# Editing a minibinder against SarZ

The target is the HTH-type transcriptional regulator SarZ from Eubacteriales, or possibly one domain of it, and the binder is a 76-residue minibinder.

Target sequence: MKYVENRKEVLDREITGSVDRRSETESMEHEEHMQYRECMDHMEQNVWEALHMFRKLNIGSILPRLNKGEFVLMNGIYHVQKKIGSEHGVKMSDLAKYTHALPPAVSRSIKALEKKRYVRRFVDQNDRRNTLVEITESGQEVLQESNAIMDEFIHRVFEKTDKEEMARLVSYIYQQYELAKEELEKIRESQKKAKEATDEEA

Starting binder sequence: SLKEYKKAMKKMTPEEALIIAIFNGLSPEETEALLNYKKTGKGDDEELEKIFKKLDNFDFDDVSFLYLYFKFKIDE

Backbone model:
């Protein structure tokens, strides 16, 4: 936790900046207040716009044989199988949990991958209610190809990145996460106390 | 099918449903509707059907897709 120091003081200083305080008329105070508000509005909008720009990249379009869902599922099968050490496939329910997808959606996408012959389904001999999924030999080749394409894309995006500037950006993101987490905890506790007071009056 | 998705929702926790909503790019309004359905079992079937269609298409936004890609790299 080497970088867990008083980030709030640093943030407050940057928000207020070096703006001259209280040495002038009320007109000066009004302009400082307006400039502060405008900075905060633009900063929040710029952060949200930057985060949302990545939603429109359509990164999956660079994959020649898989869409985003299929890429996620095939990697999911590989990693769940590796994690549990199974030589005989992966439960559909475990795959759905690992990939954060609804089981019906996983089932339809696995059926599409099976039509492409990249995966196969079979019945679990130990529990015939379960369907297991494994990657075929041709599926392994496609998955390796797709991962290589993604790895190269990410490498090229970051190869000219200034590492010190990126580390600073990551630090600011962690700071915002911690501040948001603290404020959420305060809000949830306040809501719990208000609910308890209402229930006791009934 | 709406019934199939309702059955799947019954089997998961509210936390799992929230994670699924986030990773599939549901709006705050769509997420609230899904979680309210999870809590109460009640909701507008037309609204829920639209939400389940989004979840059925496996339509990750690129932020969620990149998160899963990096999760796979860490898990290697």
């Amino acid at each position: 936790m080497k970088y867990v120091e008083n980030r709030k003081e640093v943030l407050d200083r940057e928000i207020t900046g070096s703006v001259d305080r209280r040495s002038e008329t009320e007109s000066m105070e009004h302009e400082e207040h307006m400039q502060y508000r405008e900075c905060m509005d633009h900063m929040e909008q710029n952060v949200w716009e930057a985060l949302h720009m990545f939603r429109k990249l359509n990164i999956g379009s660079i994959l020649p044989r898989l869409n985003k869902g299929e890429f996620v599922l095939m990697n999911g099968i590989y990693h769940v199988q590796k994690k549990i050490g199974s030589e005989h496939g992966v439960k559909m329910s475990d795959l759905a949990k690992y990939t954060h997808a609804l089981p019906p959606a996983v089932s339809r996408s696995i059926k599409a991958l099976e039509k492409k012959r990249y995966v196969r389904r079979f019945v679990d001999q130990n529990d015939r209610r379960n369907t297991l999924v494994e990657i075929t030999e041709s599926g392994q080749e496609v998955l390796q190809e797709s991962n290589a394409i993604m790895d190269e894309f990410i490498h090229r995006v970051f190869e000219k990145t200034d590492k010190e500037e990126m580390a600073r950006l990551v630090s600011y993101i962690y700071q915002q996460y911690e501040l948001a987490k603290e404020e959420l905890e305060k809000i949830r506790e306040s809501q719990k106390k208000a609910k308890e007071a209402t229930d006791e009056e009934a | 099918s709406l019934k199939e998705y309702k059955k799947a929702m019954k089997k998961m926790t509210p936390e799992e449903a929230l994670i699924i909503a986030i990773f599939n790019g549901l709006s705050p309004e769509e997420t609230e509707a899904l979680l309210n359905y999870k809590k109460t079992g009640k909701g507008d079937d037309e609204e829920l059907e639209k939400i389940f269609k989004k979840l059925d298409n496996f339509d990750f936004d690129d932020v969620s897709f990149l998160y899963l890609y990096f999760k796979f790299k860490i898990d290697e």

The site has two adjoining parts. Binder helix 5 lies along a largely helical target surface that includes hydrophobic I59, F71, V72, M150 and I154, with charged R55, K68 and D151 nearby. Binder helices 1, 2 and 4 gather around the target loop H100–L102 and the helix that follows it. Between these parts runs a binder loop carrying F58 and F60.

All structures and outcomes here are computed, so the rankings describe predicted interface quality and have not been tested by experiment. Each mutant is made from the baseline, the best design so far.

## Helix 5 and the C-terminus

Mutant 1 carries E76->D at the binder's last residue, where the glutamate rests against target H79. The edit is predicted to be tolerated, and the baseline stays. The shorter aspartate still reaches H79, although binder K71 loses its hydrogen bond to the backbone of target Y98. Either acid seems to serve at this terminus.

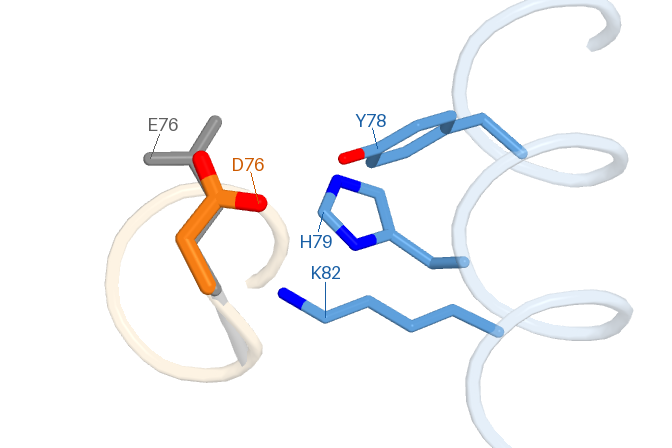
Binder edit E76->D near target Y78, H79 and K82, with the old side chain in gray, the new one in orange and target residues in blue. Throughout, dashed lines are the polar contacts of just the one model drawn; only those that persist from model to model count as bonds in the text.

Mutant 2 makes F65->D in binder helix 5. The phenylalanine ring sits among target I59, K68, F71, V72 and M150. The modelled interface deteriorates sharply, and F65 is retained. The mutant cannot be placed on the target with confidence, so there are no new contacts to read. The likely cause is that aspartate removes a broad hydrophobic surface and brings a charge into a mostly nonpolar pocket, where shedding water is costly.

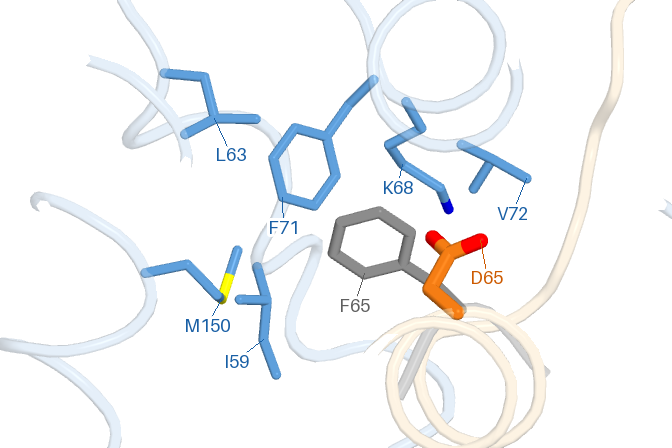
Binder edit F65->D with target I59, L63, K68, F71, V72 and M150.

Mutant 3 introduces D62->L at the start of the same helix. The aspartate contacts target R55, hydrogen-bonds to the backbone of L57, N58 and I59, and forms a salt bridge with K68. The mutant ranks about level with the baseline and is not adopted. Leucine gives up the polar bonds and lies against target F54 and I59. Elsewhere, binder D61 loses its salt bridge to target R55, binder L66 leaves target I59, and binder Y69 gains packing against target D151. New hydrophobic contact may offset the lost polar network.

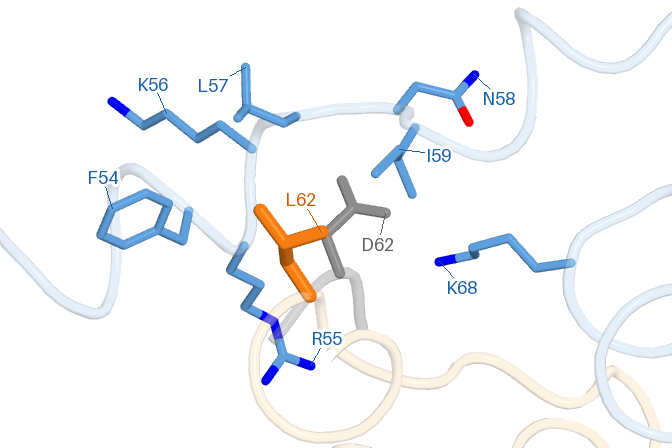
Binder edit D62->L with target F54 through I59 and K68.

## Helices 1 and 2 and the binder loop

Mutant 4 places E4->L in binder helix 1, where the glutamate touches target P104. The ranking is essentially unchanged, so the baseline keeps E4. Leucine touches the same proline, and no other contacts shift. The carbon portion of glutamate probably already supplies what this small contact can use.

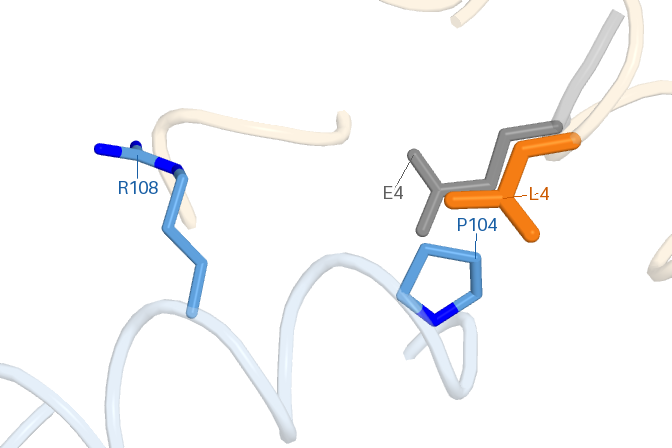
Binder edit E4->L beside target P104 and R108.

In mutant 5, I19->A shortens a binder helix 2 side chain that leans on target H100. This is predicted to be tolerated, without displacing the baseline. Alanine only grazes the histidine, and the hydrogen bond from binder K71 to the target Y98 backbone disappears. The packing of I19 therefore appears to contribute little.

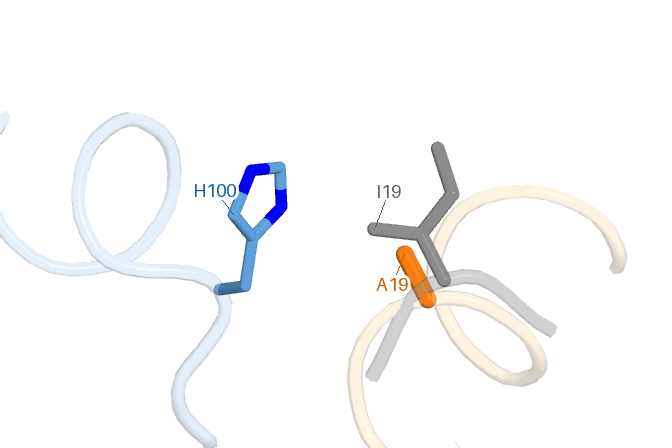
Binder edit I19->A beside target H100.

Mutant 6 combines F23->L in helix 2 with F60->Y in the binder loop. F23 contacts target H100, while F60 contacts target V72 and uses its own backbone to hydrogen-bond with target K68. The modelled interface improves, and both edits enter the baseline.

L23 still meets H100. Y60 keeps the phenylalanine's interactions, adds contact with target G69, and hydrogen-bonds to the backbone of target T99. A hydroxyl that finds a backbone partner while the ring stays packed is a plausible source of the gain, though the paired edits cannot be credited separately.

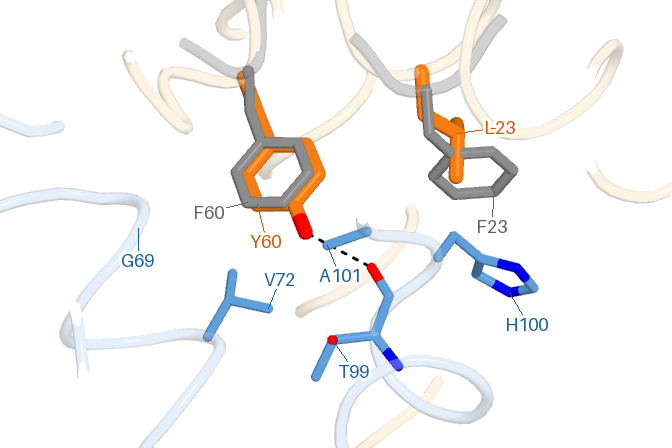
Binder edits F60->Y and F23->L with target G69, V72, T99, H100 and A101.

## Around target F71 and H100

Mutant 7 makes F65->L, replacing the binder ring that lies among target I59, K68, F71, V72 and M150. It ranks about the same as the baseline, which keeps F65. Leucine retains only K68 and F71. Binder L66 now reaches target I154, and binder Y69 contacts target N147 and hydrogen-bonds to its backbone. Meanwhile, binder I20, Y60 and D62 lose their respective links to target A101, G69 and K68. Taken with the aspartate result, this suggests that position 65 needs hydrophobic character more than an aromatic ring, with its neighbours adjusting to a smaller side chain.

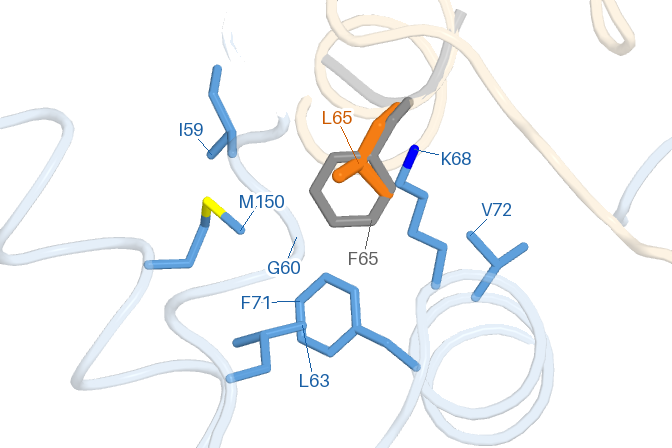
Binder edit F65->L with target I59, G60, L63, K68, F71, V72 and M150.

Mutant 8 carries I20->Q in binder helix 2, where isoleucine spans target H100, A101 and L102. The edit is predicted to be damaging and is dropped. Glutamine hydrogen-bonds to the H100 backbone and still touches A101, but no longer reaches L102. Farther away, binder F70 gains contact with target F158. The new interactions apparently fail to repay the loss of nonpolar packing against the target loop.

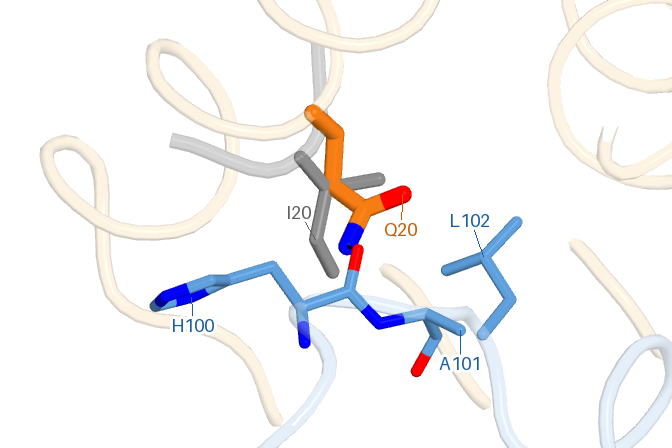
Binder edit I20->Q with target H100, A101 and L102.

Mutant 9 repeats I19->A, now in the binder carrying L23 and Y60, where I19 still leans on target H100. The modelled interface holds steady, and I19 stays. Alanine again makes only glancing contact, while binder N24 recovers a hydrogen bond to the H100 backbone. The same outcome in two backgrounds supports the view that bulk at position 19 is dispensable.

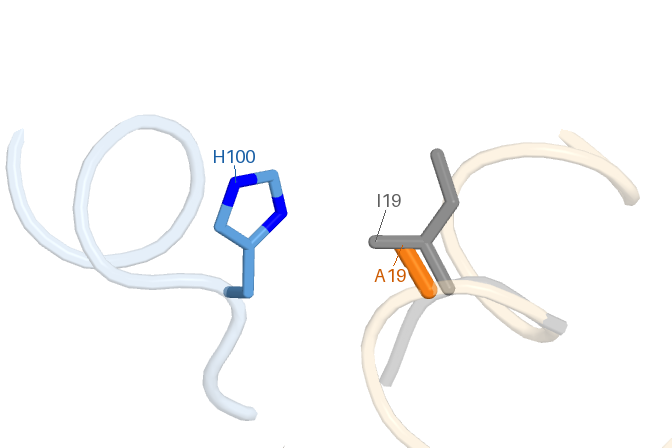
Binder edit I19->A next to target H100.

Mutant 10 pairs Y69->N with K71->I in binder helix 5. Y69 lies against target F71, M150 and I154 and hydrogen-bonds to D151. Binder K71 rests on target Y98 and hydrogen-bonds to its backbone and to H100. The mutant ranks lower, and neither edit is kept.

N69 only brushes target F71, N147, M150 and I154, and I71 has no consistent partner. Binder I20 and Y60 also lose target A101 and G69, respectively, although binder D62 gains target F54. Loss of the tyrosine's hydrophobic cover, of the lysine's hydrogen bonds, or of both could explain the decline.

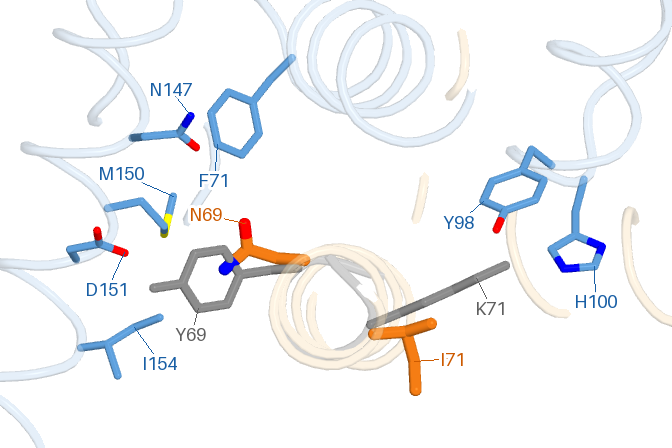
Binder edits Y69->N and K71->I with target F71, Y98, H100, N147, M150, D151 and I154.

## The binder loop and helices 2 and 4

Mutant 11 joins I22->F in helix 2 with F58->M in the binder loop. I22 makes no lasting contact with the target, whereas F58 touches target G69, L73, A101 and S109. The pair is predicted to be advantageous and is carried forward.

F22 likewise has no regular target partner, and M58 settles against target L73, A101 and A105. Flexible methionine may fit among these aliphatic side chains better than a rigid ring. F22 could also act through the binder's own packing, so the source of the gain remains open.

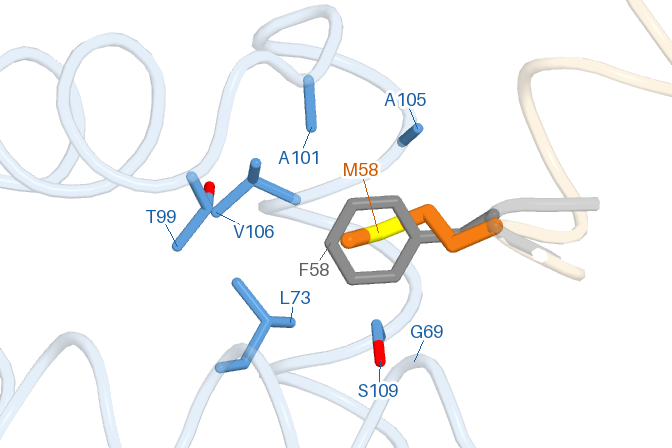
Binder edit F58->M with target G69, L73, T99, A101, A105, V106 and S109.

Mutant 12 reverses a charge in binder helix 4 with E46->K, at a glutamate that has no stable target contact. It ranks alongside the baseline and is not retained. Lysine finds no partner on the target either, which probably explains why the sign of the charge matters so little.

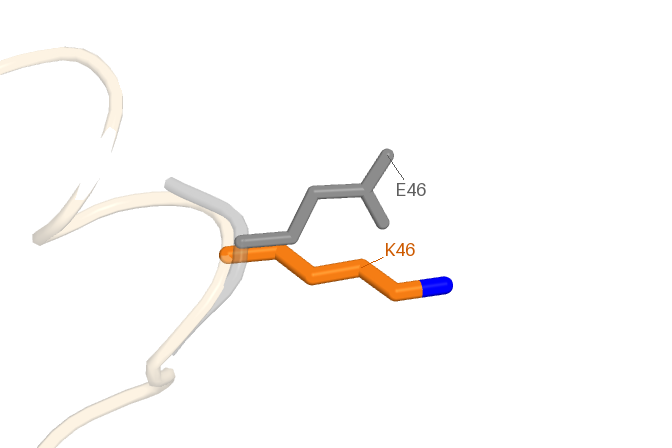
Binder edit E46->K, with no target residue near enough to be drawn.

## The target loops at H100 and N58

Mutant 13 makes N24->H in binder helix 2. In this baseline, the asparagine only skims target H100. The mutant ranks higher and becomes the baseline. Histidine sits against target A101, and binder M58 extends its contacts to target V106. The larger, flat side chain may fill space beside the target loop that asparagine leaves open.

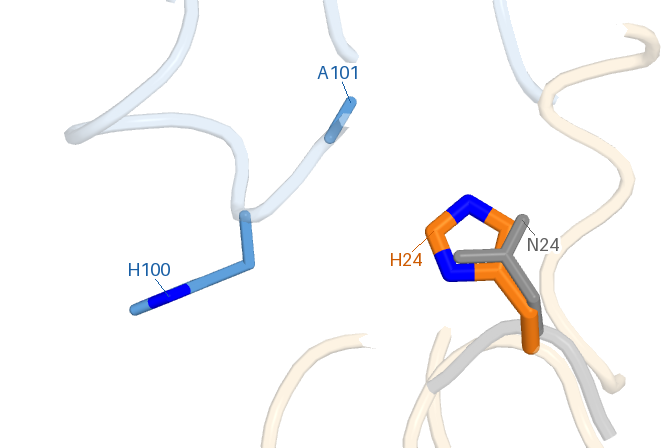
Binder edit N24->H with target H100 and A101.

Mutant 14 introduces M12->Q in the loop after binder helix 1, where methionine touches target L102. The modelled interface improves, and Q12 joins the baseline. Glutamine maintains the L102 contact, binder M9 now reaches L102 as well, and binder Y5 gains a hydrogen bond to the backbone of target A105. The contact at position 12 does not itself explain the gain, which may come from a small resettling of helix 1.

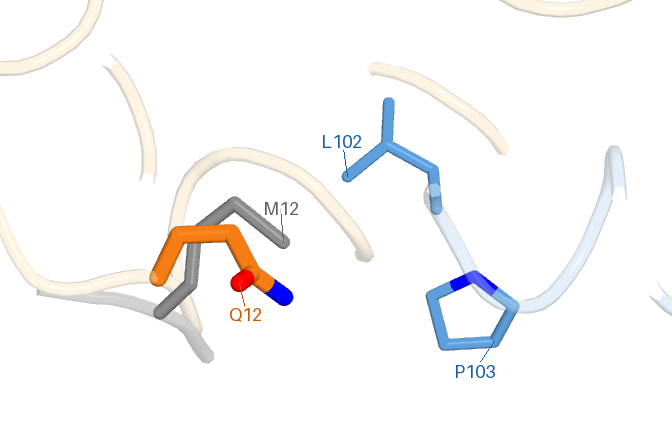
Binder edit M12->Q with target L102 and P103.

Mutant 15 combines the reversion L23->F with D62->N. Binder L23 contacts target H100. Binder D62 touches target R55, bonds to the backbone of L57, N58 and I59, and pairs with the charge of K68. The edits are predicted to be tolerated, leaving the baseline as it is.

F23 still meets H100. N62 touches target I59 and hydrogen-bonds to K68 and to the backbone of F54 and L57, while binder V63 loses target F54 and R55. As with leucine at position 62, alternative contacts seem to compensate for the missing charge.

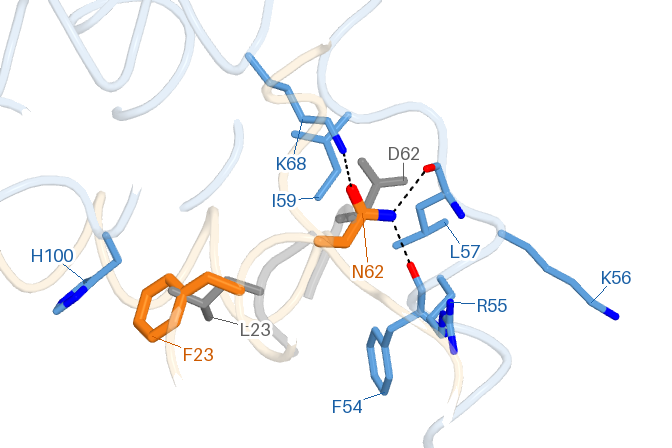
Binder edits D62->N and L23->F with target F54, R55, K56, L57, I59, K68 and H100.

## The whole interface

The best design overall is mutant 14, carrying M12->Q, I22->F, F23->L, N24->H, F58->M and F60->Y. It ranks far higher than the starting binder, and its interface is predicted with confidence.

Final binder sequence: SLKEYKKAMKKQTPEEALIIAFLHGLSPEETEALLNYKKTGKGDDEELEKIFKKLDNMDYDDVSFLYLYFKFKIDE

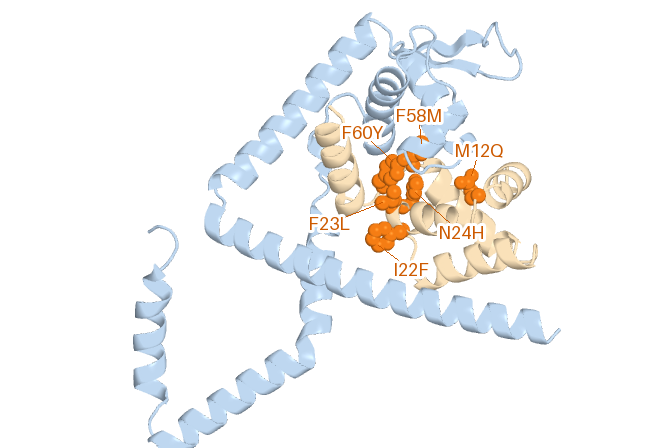
The final complex, with the target in pale blue, the binder in pale orange and side chains that differ from the start as orange spheres.

On the target surface formed by I59, F71, V72, M150 and I154, the predictions favor hydrophobic cover from binder helix 5. Position 65 accepts phenylalanine or leucine. Binder Y69 and K71, which combine packing with hydrogen bonds, are best kept, although they have only been tested together.

Around the target loop H100–L102, the predictions favor a nonpolar side chain such as isoleucine at binder position 20, histidine at 24 and glutamine at 12. In the binder loop, they favor flexible methionine at 58 and a tyrosine at 60 that can reach the target backbone, with the caveat that these arrive alongside F22 and L23, respectively. Binder positions 4, 19, 46, 62 and 76 tolerate the substitutions tried, even D62 with its extensive polar network.

The changes to avoid, on these predictions, are an acid in the hydrophobic pocket at binder position 65, a trade of nonpolar packing for a hydrogen bond at position 20, and the joint loss of Y69 and K71.